The target is the bacterial beta sliding clamp.

Target sequence: MKIQGDYFEMVFPRPDYEFPDYRRILPTSFKTILEVNREELLETVNRSLGADKVRLTREDGVLSITGKIGEGNFTHKVNVAGEGEMKATYNPKFLRDALIAMDSELVTIGFVETNSPLQMTPEDGEGEKYLVMPIRDI

Starting binder: RKTTHVYIEGEPSMTEEELKKNINEAGRVAAELFVEDPDLDEVKVFFKDSDDNLYRLSFTLLDETDEEVKLLAKLEKLN

Backbone model:
Amino acid sequence: MKIQGDYFEMVFPRPDYEFPDYRRILPTSFKTILEVNREELLETVNRSLGADKVRLTREDGVLSITGKIGEGNFTHKVNVAGEGEMKATYNPKFLRDALIAMDSELVTIGFVETNSPLQMTPEDGEGEKYLVMPIRDI
Amino acid sequence: RKTTHVYIEGEPSMTEEELKKNINEAGRVAAELFVEDPDLDEVKVFFKDSDDNLYRLSFTLLDETDEEVKLLAKLEKLN
Repeated sequence: MKIQGDYFEMVFPRPDYEFPDYRRILPTSFKTILEVNREELLETVNRSLGADKVRLTREDGVLSITGKIGEGNFTHKVNVAGEGEMKATYNPKFLRDALIAMDSELVTIGFVETNSPLQMTPEDGEGEKYLVMPIRDI
Repeated sequence: RKTTHVYIEGEPSMTEEELKKNINEAGRVAAELFVEDPDLDEVKVFFKDSDDNLYRLSFTLLDETDEEVKLLAKLEKLN
């Protein structure tokens, strides 16, 4: 395959937000907005990397990361501030890669629903967004 | 420089046909992001297949009209 390193052009129809079946990649507002210490979350995600996928749930000020390594189940918890529920499944390596790419003390997590992208933004980073697409929960 | 990073699970196998599907999906996502944020300078989309091959597509906006979004893309395999 000879496309690596080469530039190429792509053309797409402009999205029409007026049509009722249009789906935005980013929502106009989040139902769930959480704030968490970046290094604490990254440390917790690092402890979860043995799993192919992890489930993130938020309840009562705690974000739980659950998964499976071999025959064993694990749950790790990290304190979070903010409002709203969260329940979705992600590749933990993507969570790690996004958190490593940031350099902030705090991260804001935006969430809408299980099959929508997770948005992470560094607290003081005005130009950077990190979107992690979920693993479909079927 | 304003960049949005997107992480997407790739197709289970990265055949040429499946790679083309991933590239097209990444471009559609990038086009929508550029339309929604006129200050956005770049979109980077990362794919990983079931064998942990990691790919990055980097997009910049070339032109935007009422009907179409034109992107410049570059594909790199990172591992």

Every structure here is computed, and each change in binding reflects a prediction of the variant's interface rather than a measurement.

Round 1 tries E36V and K74D. Binder E36, in the helix, rests against target Y17, and K74, in strand 4, against target Y7. With both introduced, binding is predicted to weaken. V36 only grazes target R24, D74 has no stable partner, and the binder shifts, losing helix contacts with target M10 and F12. Shortening either side chain could contribute.

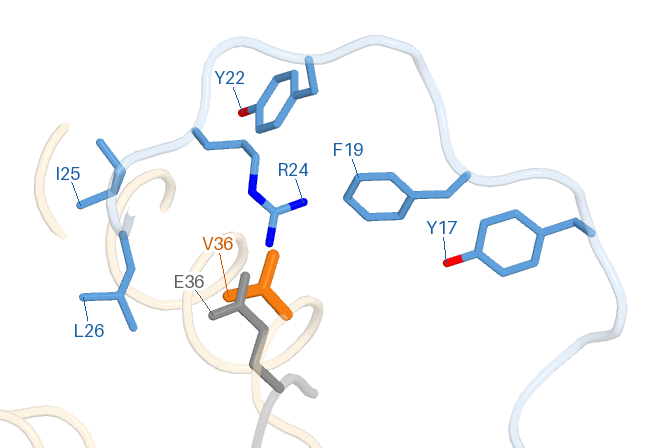
E36V near target Y17, R24 and I25, with the old side chain gray, the new one orange and target residues blue. Only one of the repeated predictions is pictured each time, with dashes for its possible hydrogen bonds; only those that persist from model to model count as bonds in the text.

Round 2 pairs T3D with L75V. Both sites make backbone hydrogen bonds, T3 in strand 1 to target G127 and K129, and L75 in strand 4 to target G5. The predicted outcome is a large loss of binding. V75 keeps its bond and adds packing, but D3 loses the pairing, and binder H5 loses its bond to target E128. Aspartate is a poor strand former, so I suspect strand 1 frays.

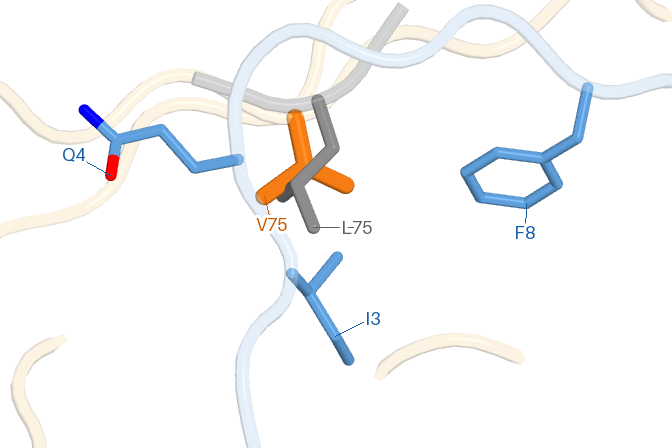
L75V with target I3, Q4 and F8.

Round 3 combines E9M, K48R and K74Q. The binder's loop residue E9 hydrogen-bonds to target N91, K48 in strand 2 lies against target F94 near the like-charged R96, and K74 touches target Y7. Carrying these, the modelled complex appears far less stable than the running best. No reliable pose emerges, so blame is hard to assign, though methionine cannot replace glutamate's hydrogen bond.

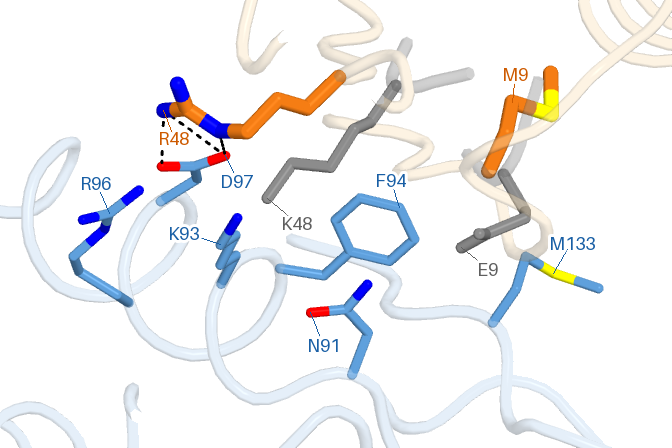
K48R and E9M with target N91, F94 and R96.

Round 4 tests L19V in the helix and E76P in strand 4. L19 has no consistent target contact, and E76 just brushes target Q4. The predicted consequence for complex formation is a loss. Neither new residue engages the target, yet the binder moves and its helix leaves target F8, M10 and F12. The effect may be indirect, since valine is a weaker helix former and proline disrupts strands.

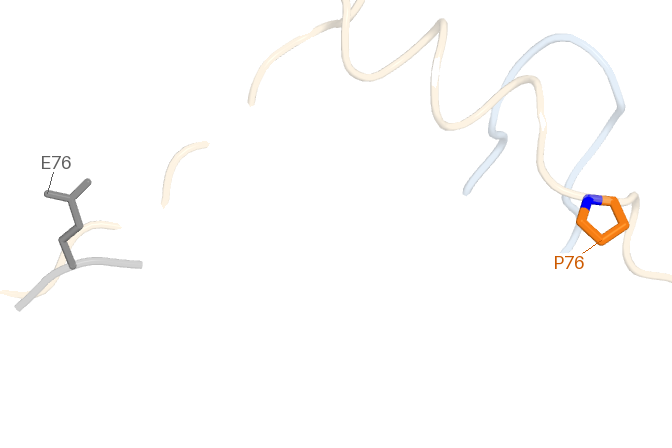
E76P, with the old binder laid onto the new pose.

Round 5 brings L62H, V69M and L75K. L62, in strand 3, touches target E9, while V69 and L75, in strand 4, bond to the backbone of target F12 and G5, respectively. This binder is predicted to grip the target worse. The pose shifts, and H62 finds the backbone of target R14, but M69 and K75 lose their bonds. Disturbed strand pairing is the likely cost.

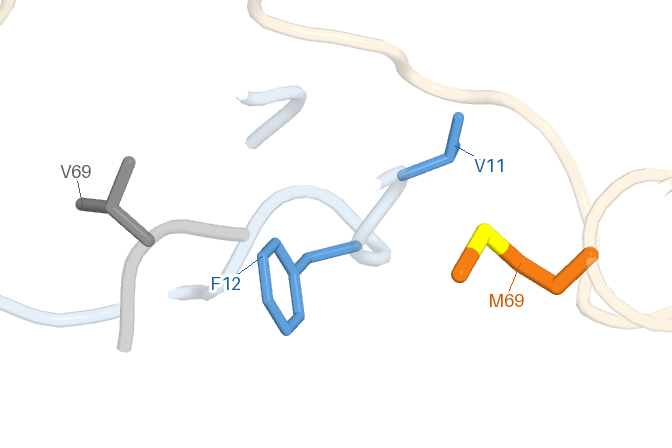
V69M with target V11 and F12, the old binder laid onto the new pose.

Round 6 tries E36Y, L71I and A73I. E36 touches target Y17. In strand 4, L71 bonds to the backbone of target M10 and packs against F12, while A73 pairs with target F8. If these go in, binding is expected to weaken sharply. Y36 has no lasting contact, while both isoleucines keep their pairing and I73 also reaches target M10. The lost contact at 36 may matter, but hardly explains so large a drop.

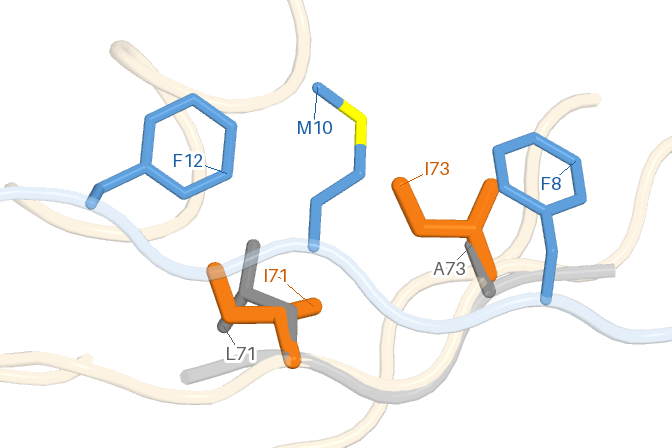
A73I and L71I with target F8, M10 and F12.

Round 7 pairs V29M with E64R. The helix residue V29 touches target I25, and E64 in strand 3 forms a salt bridge with target R14. The outcome is no real change in predicted binding, so the starting design remains the running best. M29 still meets I25, and R64 lies against R14 despite the like charge. That salt bridge seems dispensable, perhaps because it is exposed to water.

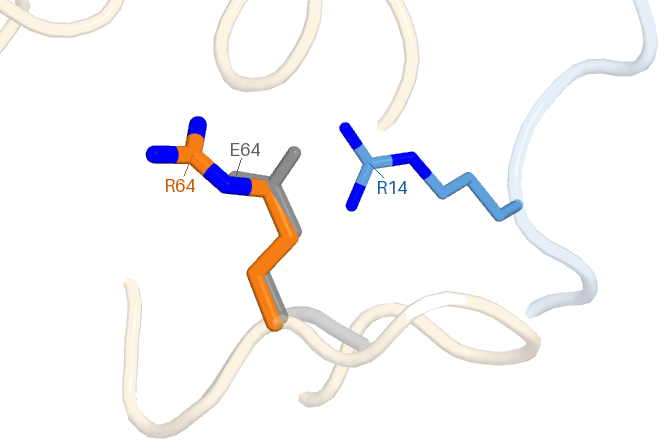
E64R beside target R14.

Round 8 makes two helix mutations, I23V and E32Q. I23 sits against target F8 and M10, and E32 against target P15 and I25. The modelled complex appears more stable, and this becomes the running best. V23 keeps the same partners, while Q32 adds packing on target Y22 and a hydrogen bond to the backbone of target R23. An amide can donate to a backbone carbonyl where a carboxylate cannot, a plausible explanation, although I23V may contribute.

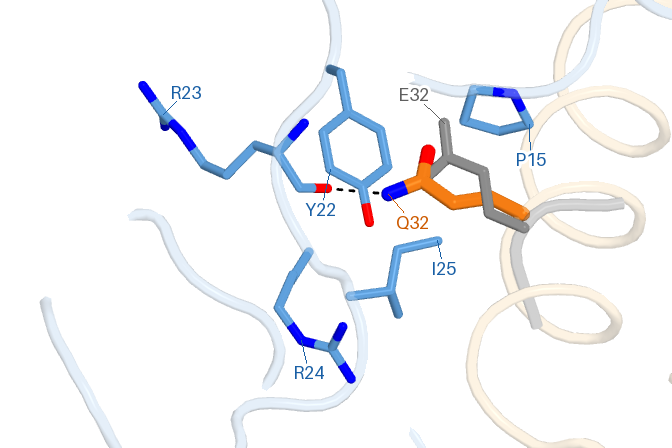
E32Q with target P15, Y22, R23 and I25.

Round 9 combines E9S, L62I and E68D. Binder E9 bonds to target N91 and touches F94, L62 contacts the target's own E9, and E68 in strand 4 rests on target V11. For complex formation, the prediction is a heavy loss. There is no dependable pose to inspect. Serine may be too short to reach N91, and this echoes E9M, though neither was tested alone.

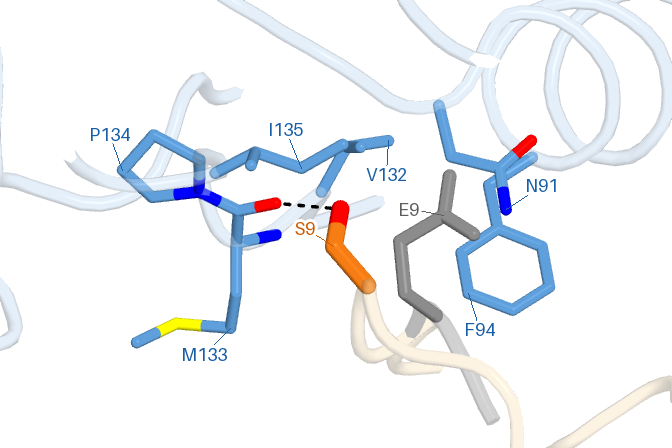
E9S with target N91 and F94.

Round 10 tests D37Q, L71W and L75W. The loop residue D37 forms a salt bridge with target K129, L71 packs against target F12, and L75 now only skims target G5 and F8. The binder's predicted grip is much worse. Q37 touches target L26 and K129 without the charge pair, W71 packs on target M10 and F12, and W75 reaches target I3 and D6. The lost charge or the extra bulk could be responsible, but the contacts don't settle it.

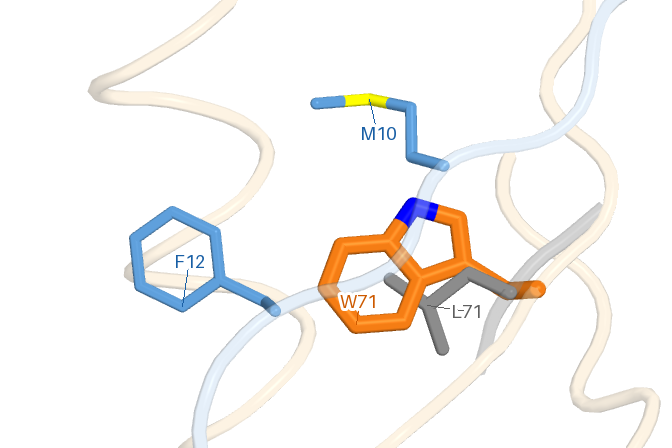
L71W with target M10 and F12.

Round 11 brings L72G and E76K, both in strand 4. L72 leans on target Y7, and E76 lightly touches target I3 and Q4. With these in place, binding is expected to stay about the same, and neither is kept. G72 barely reaches the target, K76 has no regular partner, and binder K74 also leaves Y7. Packing on that tyrosine apparently contributes little.

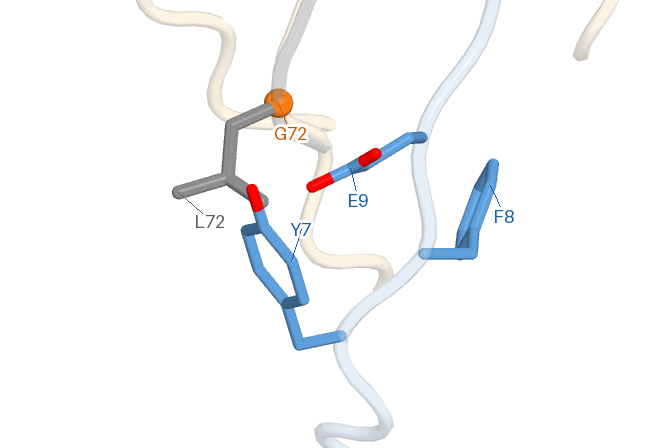
L72G with target Y7, F8 and E9.

Round 12 pairs Y7F with R28E. Binder Y7, in strand 1, packs against target F94, D97, A98 and V132 and bonds to the backbone of L131 and M133. R28, in the helix, lies on target F12. The result is essentially unchanged predicted binding, and the running best stays. Both replacements keep those contacts, suggesting that the hydroxyl at 7 and the positive charge at 28 are optional. Binder D37 also loses its salt bridge, at no evident net cost.

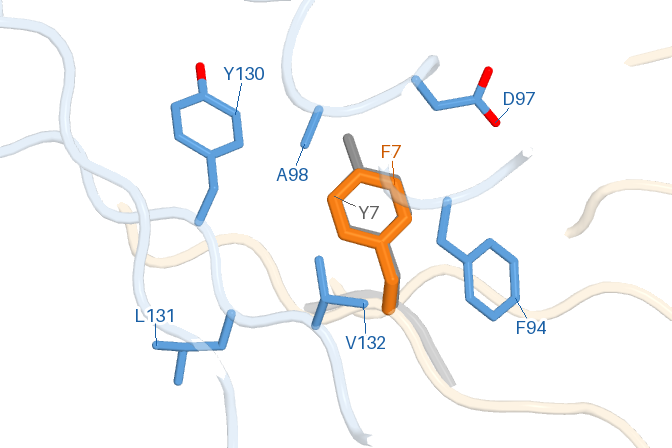
Y7F with target F94, D97, A98 and V132.

Round 13 tries H5Q, R28M and D52Q. H5, in strand 1, hydrogen-bonds to target E128, packs on Y130 and pairs with the backbone of K129 and L131. R28 touches target F12, and D52 in strand 3 forms a salt bridge with target K93. The computed complex looks far less stable than the running best. Q5 loses only the E128 bond, Q52 scarcely touches K93, and M28 stays on F12. The missing polar interactions are the likeliest cause.

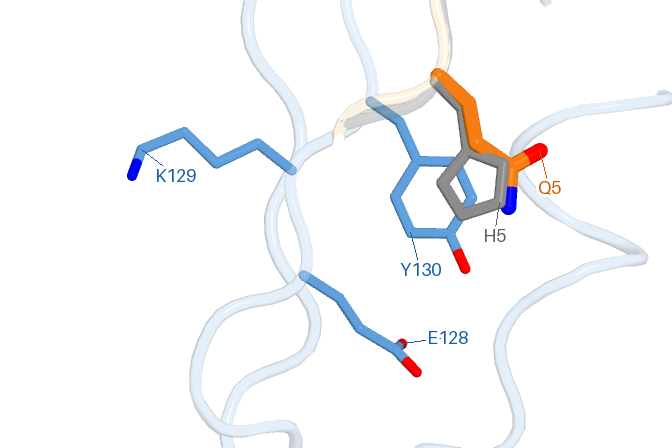
H5Q with target E128, K129 and Y130.

Round 14 combines K2H, L72M and A73R. K2, in strand 1, touches target G127 near the like-charged K129, L72 contacts target Y7, and A73 pairs with target F8 and packs on F8 and M10. The predicted effect on complex formation is a loss. H2 retains G127, but the binder shifts and both M72 and R73 disengage. Since glycine was tolerated at 72, I suspect the long, charged arginine facing a hydrophobic patch.

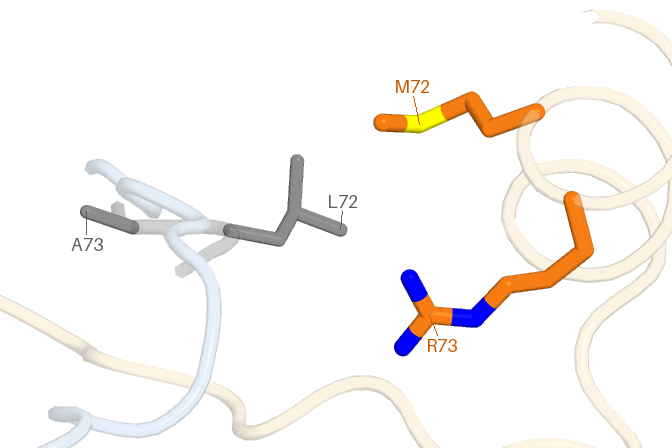
A73R and L72M, with the old binder laid onto the new pose.

Round 15 tests R1M, V29I and K48Y. The N-terminal R1 grazes target E126, V29 touches target I25, and K48 lies on target F94 close to R96. This binder is predicted to grip the target better, and it becomes the running best. Binder M1 remains peripheral and I29 stays on I25, while Y48 packs against target K93 and F94 and hydrogen-bonds to R96 and D97. Trading charge repulsion for a ring with a hydroxyl probably helps, though the mutations were not separated.

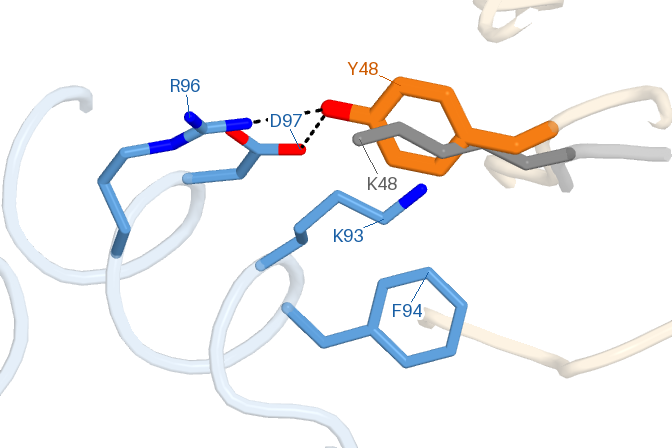
K48Y with target K93, F94, R96 and D97.

Round 16 pairs D52G with K70S. D52 forms a salt bridge with target K93, while K70, in strand 4, forms one with target E9 and touches V11. If both are introduced, predicted binding weakens greatly. The model finds no convincing pose. Neither replacement can form a salt bridge, and the loss at 52 fits the earlier D52Q result.

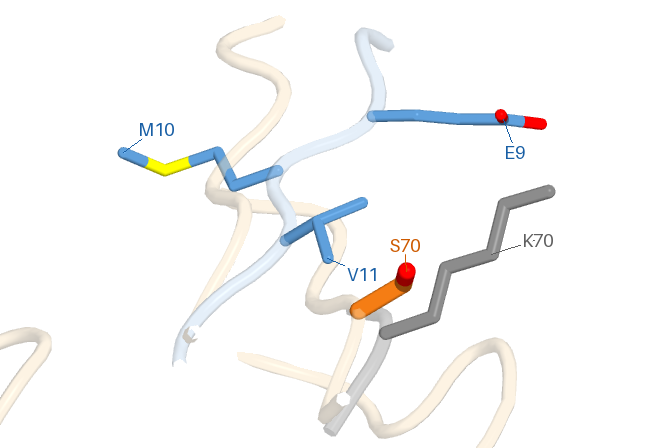
K70S with target E9, M10 and V11, the variant laid onto the earlier design's pose.

Round 17 brings E36K and L72Q. By now E36 hydrogen-bonds to target Y22 and the backbone of I25 and L26, and packs against R24. L72 touches target Y7. The computed outcome is a steep loss of binding. No pose is trustworthy, but lysine cannot accept hydrogen bonds as glutamate does, and it would put a positive charge near R24.

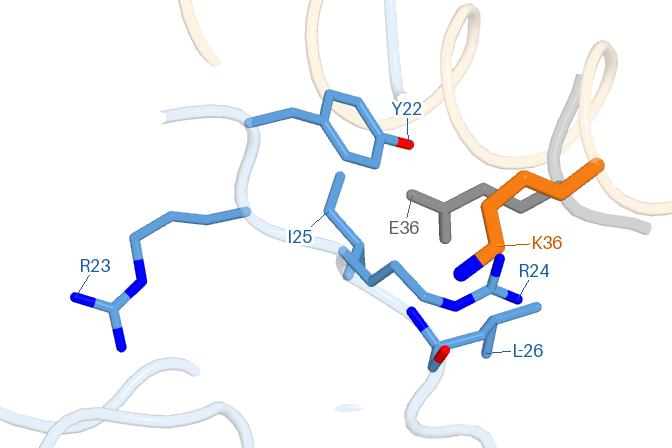
E36K with target Y22, R24, I25 and L26, the variant laid onto the earlier design's pose.

Round 18 tries R28K, L33F and E67Q. In the helix, R28 touches target F12 and L33 sits against target I25 and L26, while the loop residue E67 bonds to the backbone of target R14. The complex is predicted to be much less stable than the running best. Its pose is too uncertain to read. Position 28 tolerated glutamate and the bond at 67 uses the backbone, so crowding by phenylalanine is my guess.

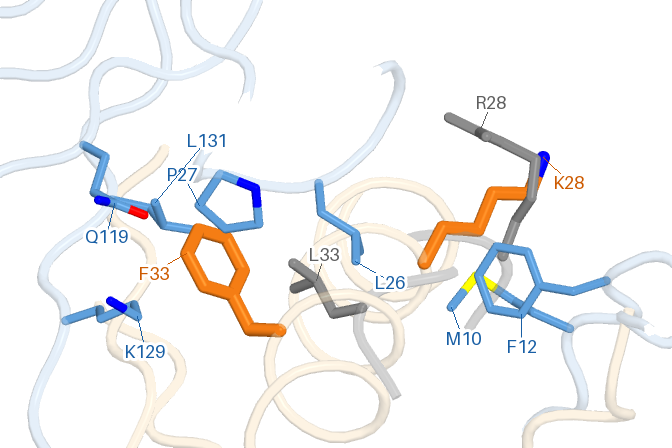
L33F and R28K with target F12, L26 and L131.

Round 19 pairs L33V with E68D. L33 packs on target I25 and L26, and E68 on target V11. The prediction for complex formation is no real difference, so the running best stands. Both shorter side chains keep their partners, though binder T65 loses its bond to target R14. This suggests that 33 can shrink, and that round 9's drop owed more to E9S or L62I than to E68D.

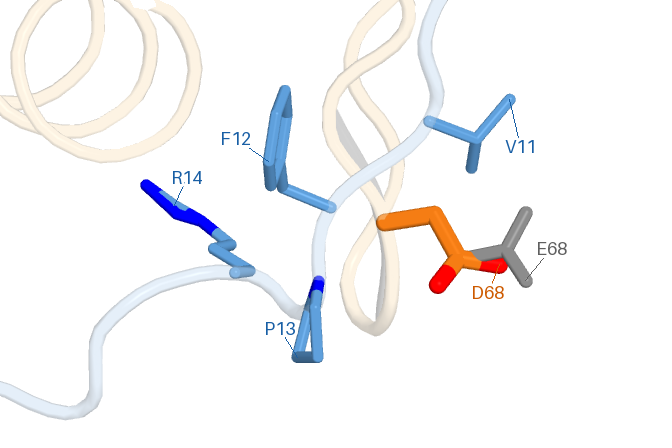
E68D with target V11, F12, P13 and R14.

The overall best is the round 15 design, which carries R1M, I23V, V29I, E32Q and K48Y. It has a confidently modelled interface and is predicted to bind better than the start.

Final binder: MKTTHVYIEGEPSMTEEELKKNVNEAGRIAAQLFVEDPDLDEVKVFFYDSDDNLYRLSFTLLDETDEEVKLLAKLEKLN

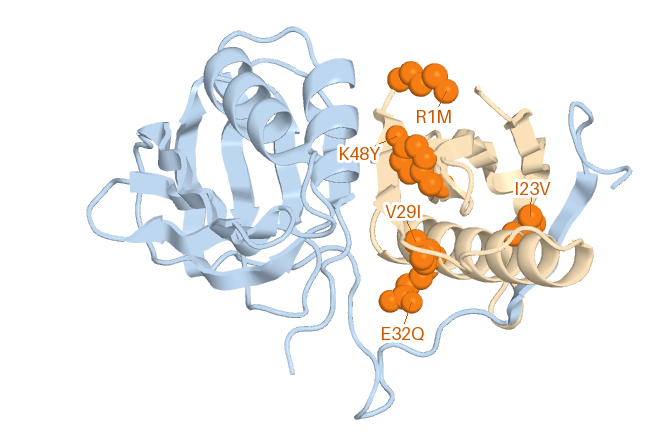
The whole final complex, with the target pale blue, the binder pale orange and side chains that differ from the start as orange spheres.

For this target, the predictions favor two paired strands with a helix packed alongside, bearing in mind that mutations were always tested in groups. Binder strand 1 pairs with target K129 to M133, and strand 4 runs along target G5 to R14. Keep strand-friendly residues there, with an aromatic ring at binder 7 facing target F94. Modest hydrophobic side chains suit binder 23, 71 and 73 against target F8, M10 and F12, and binder 29 and 33 against target I25.

Among the binder's polar positions, the predictions favor glutamine at 32 and glutamate at 36 for the target's Y22 to L26 loop, and tyrosine at 48 for target R96 and D97. They also favor keeping binder H5, E9, D52 and K70, which meet target E128, N91, K93 and E9, respectively. Binder 28, 64, 68 and 72 look more forgiving. Avoid aspartate at 3, proline at 76, lysine at 36, and bulky replacements at 33, 71 and 73, all of which appeared only in variants with weaker predicted binding.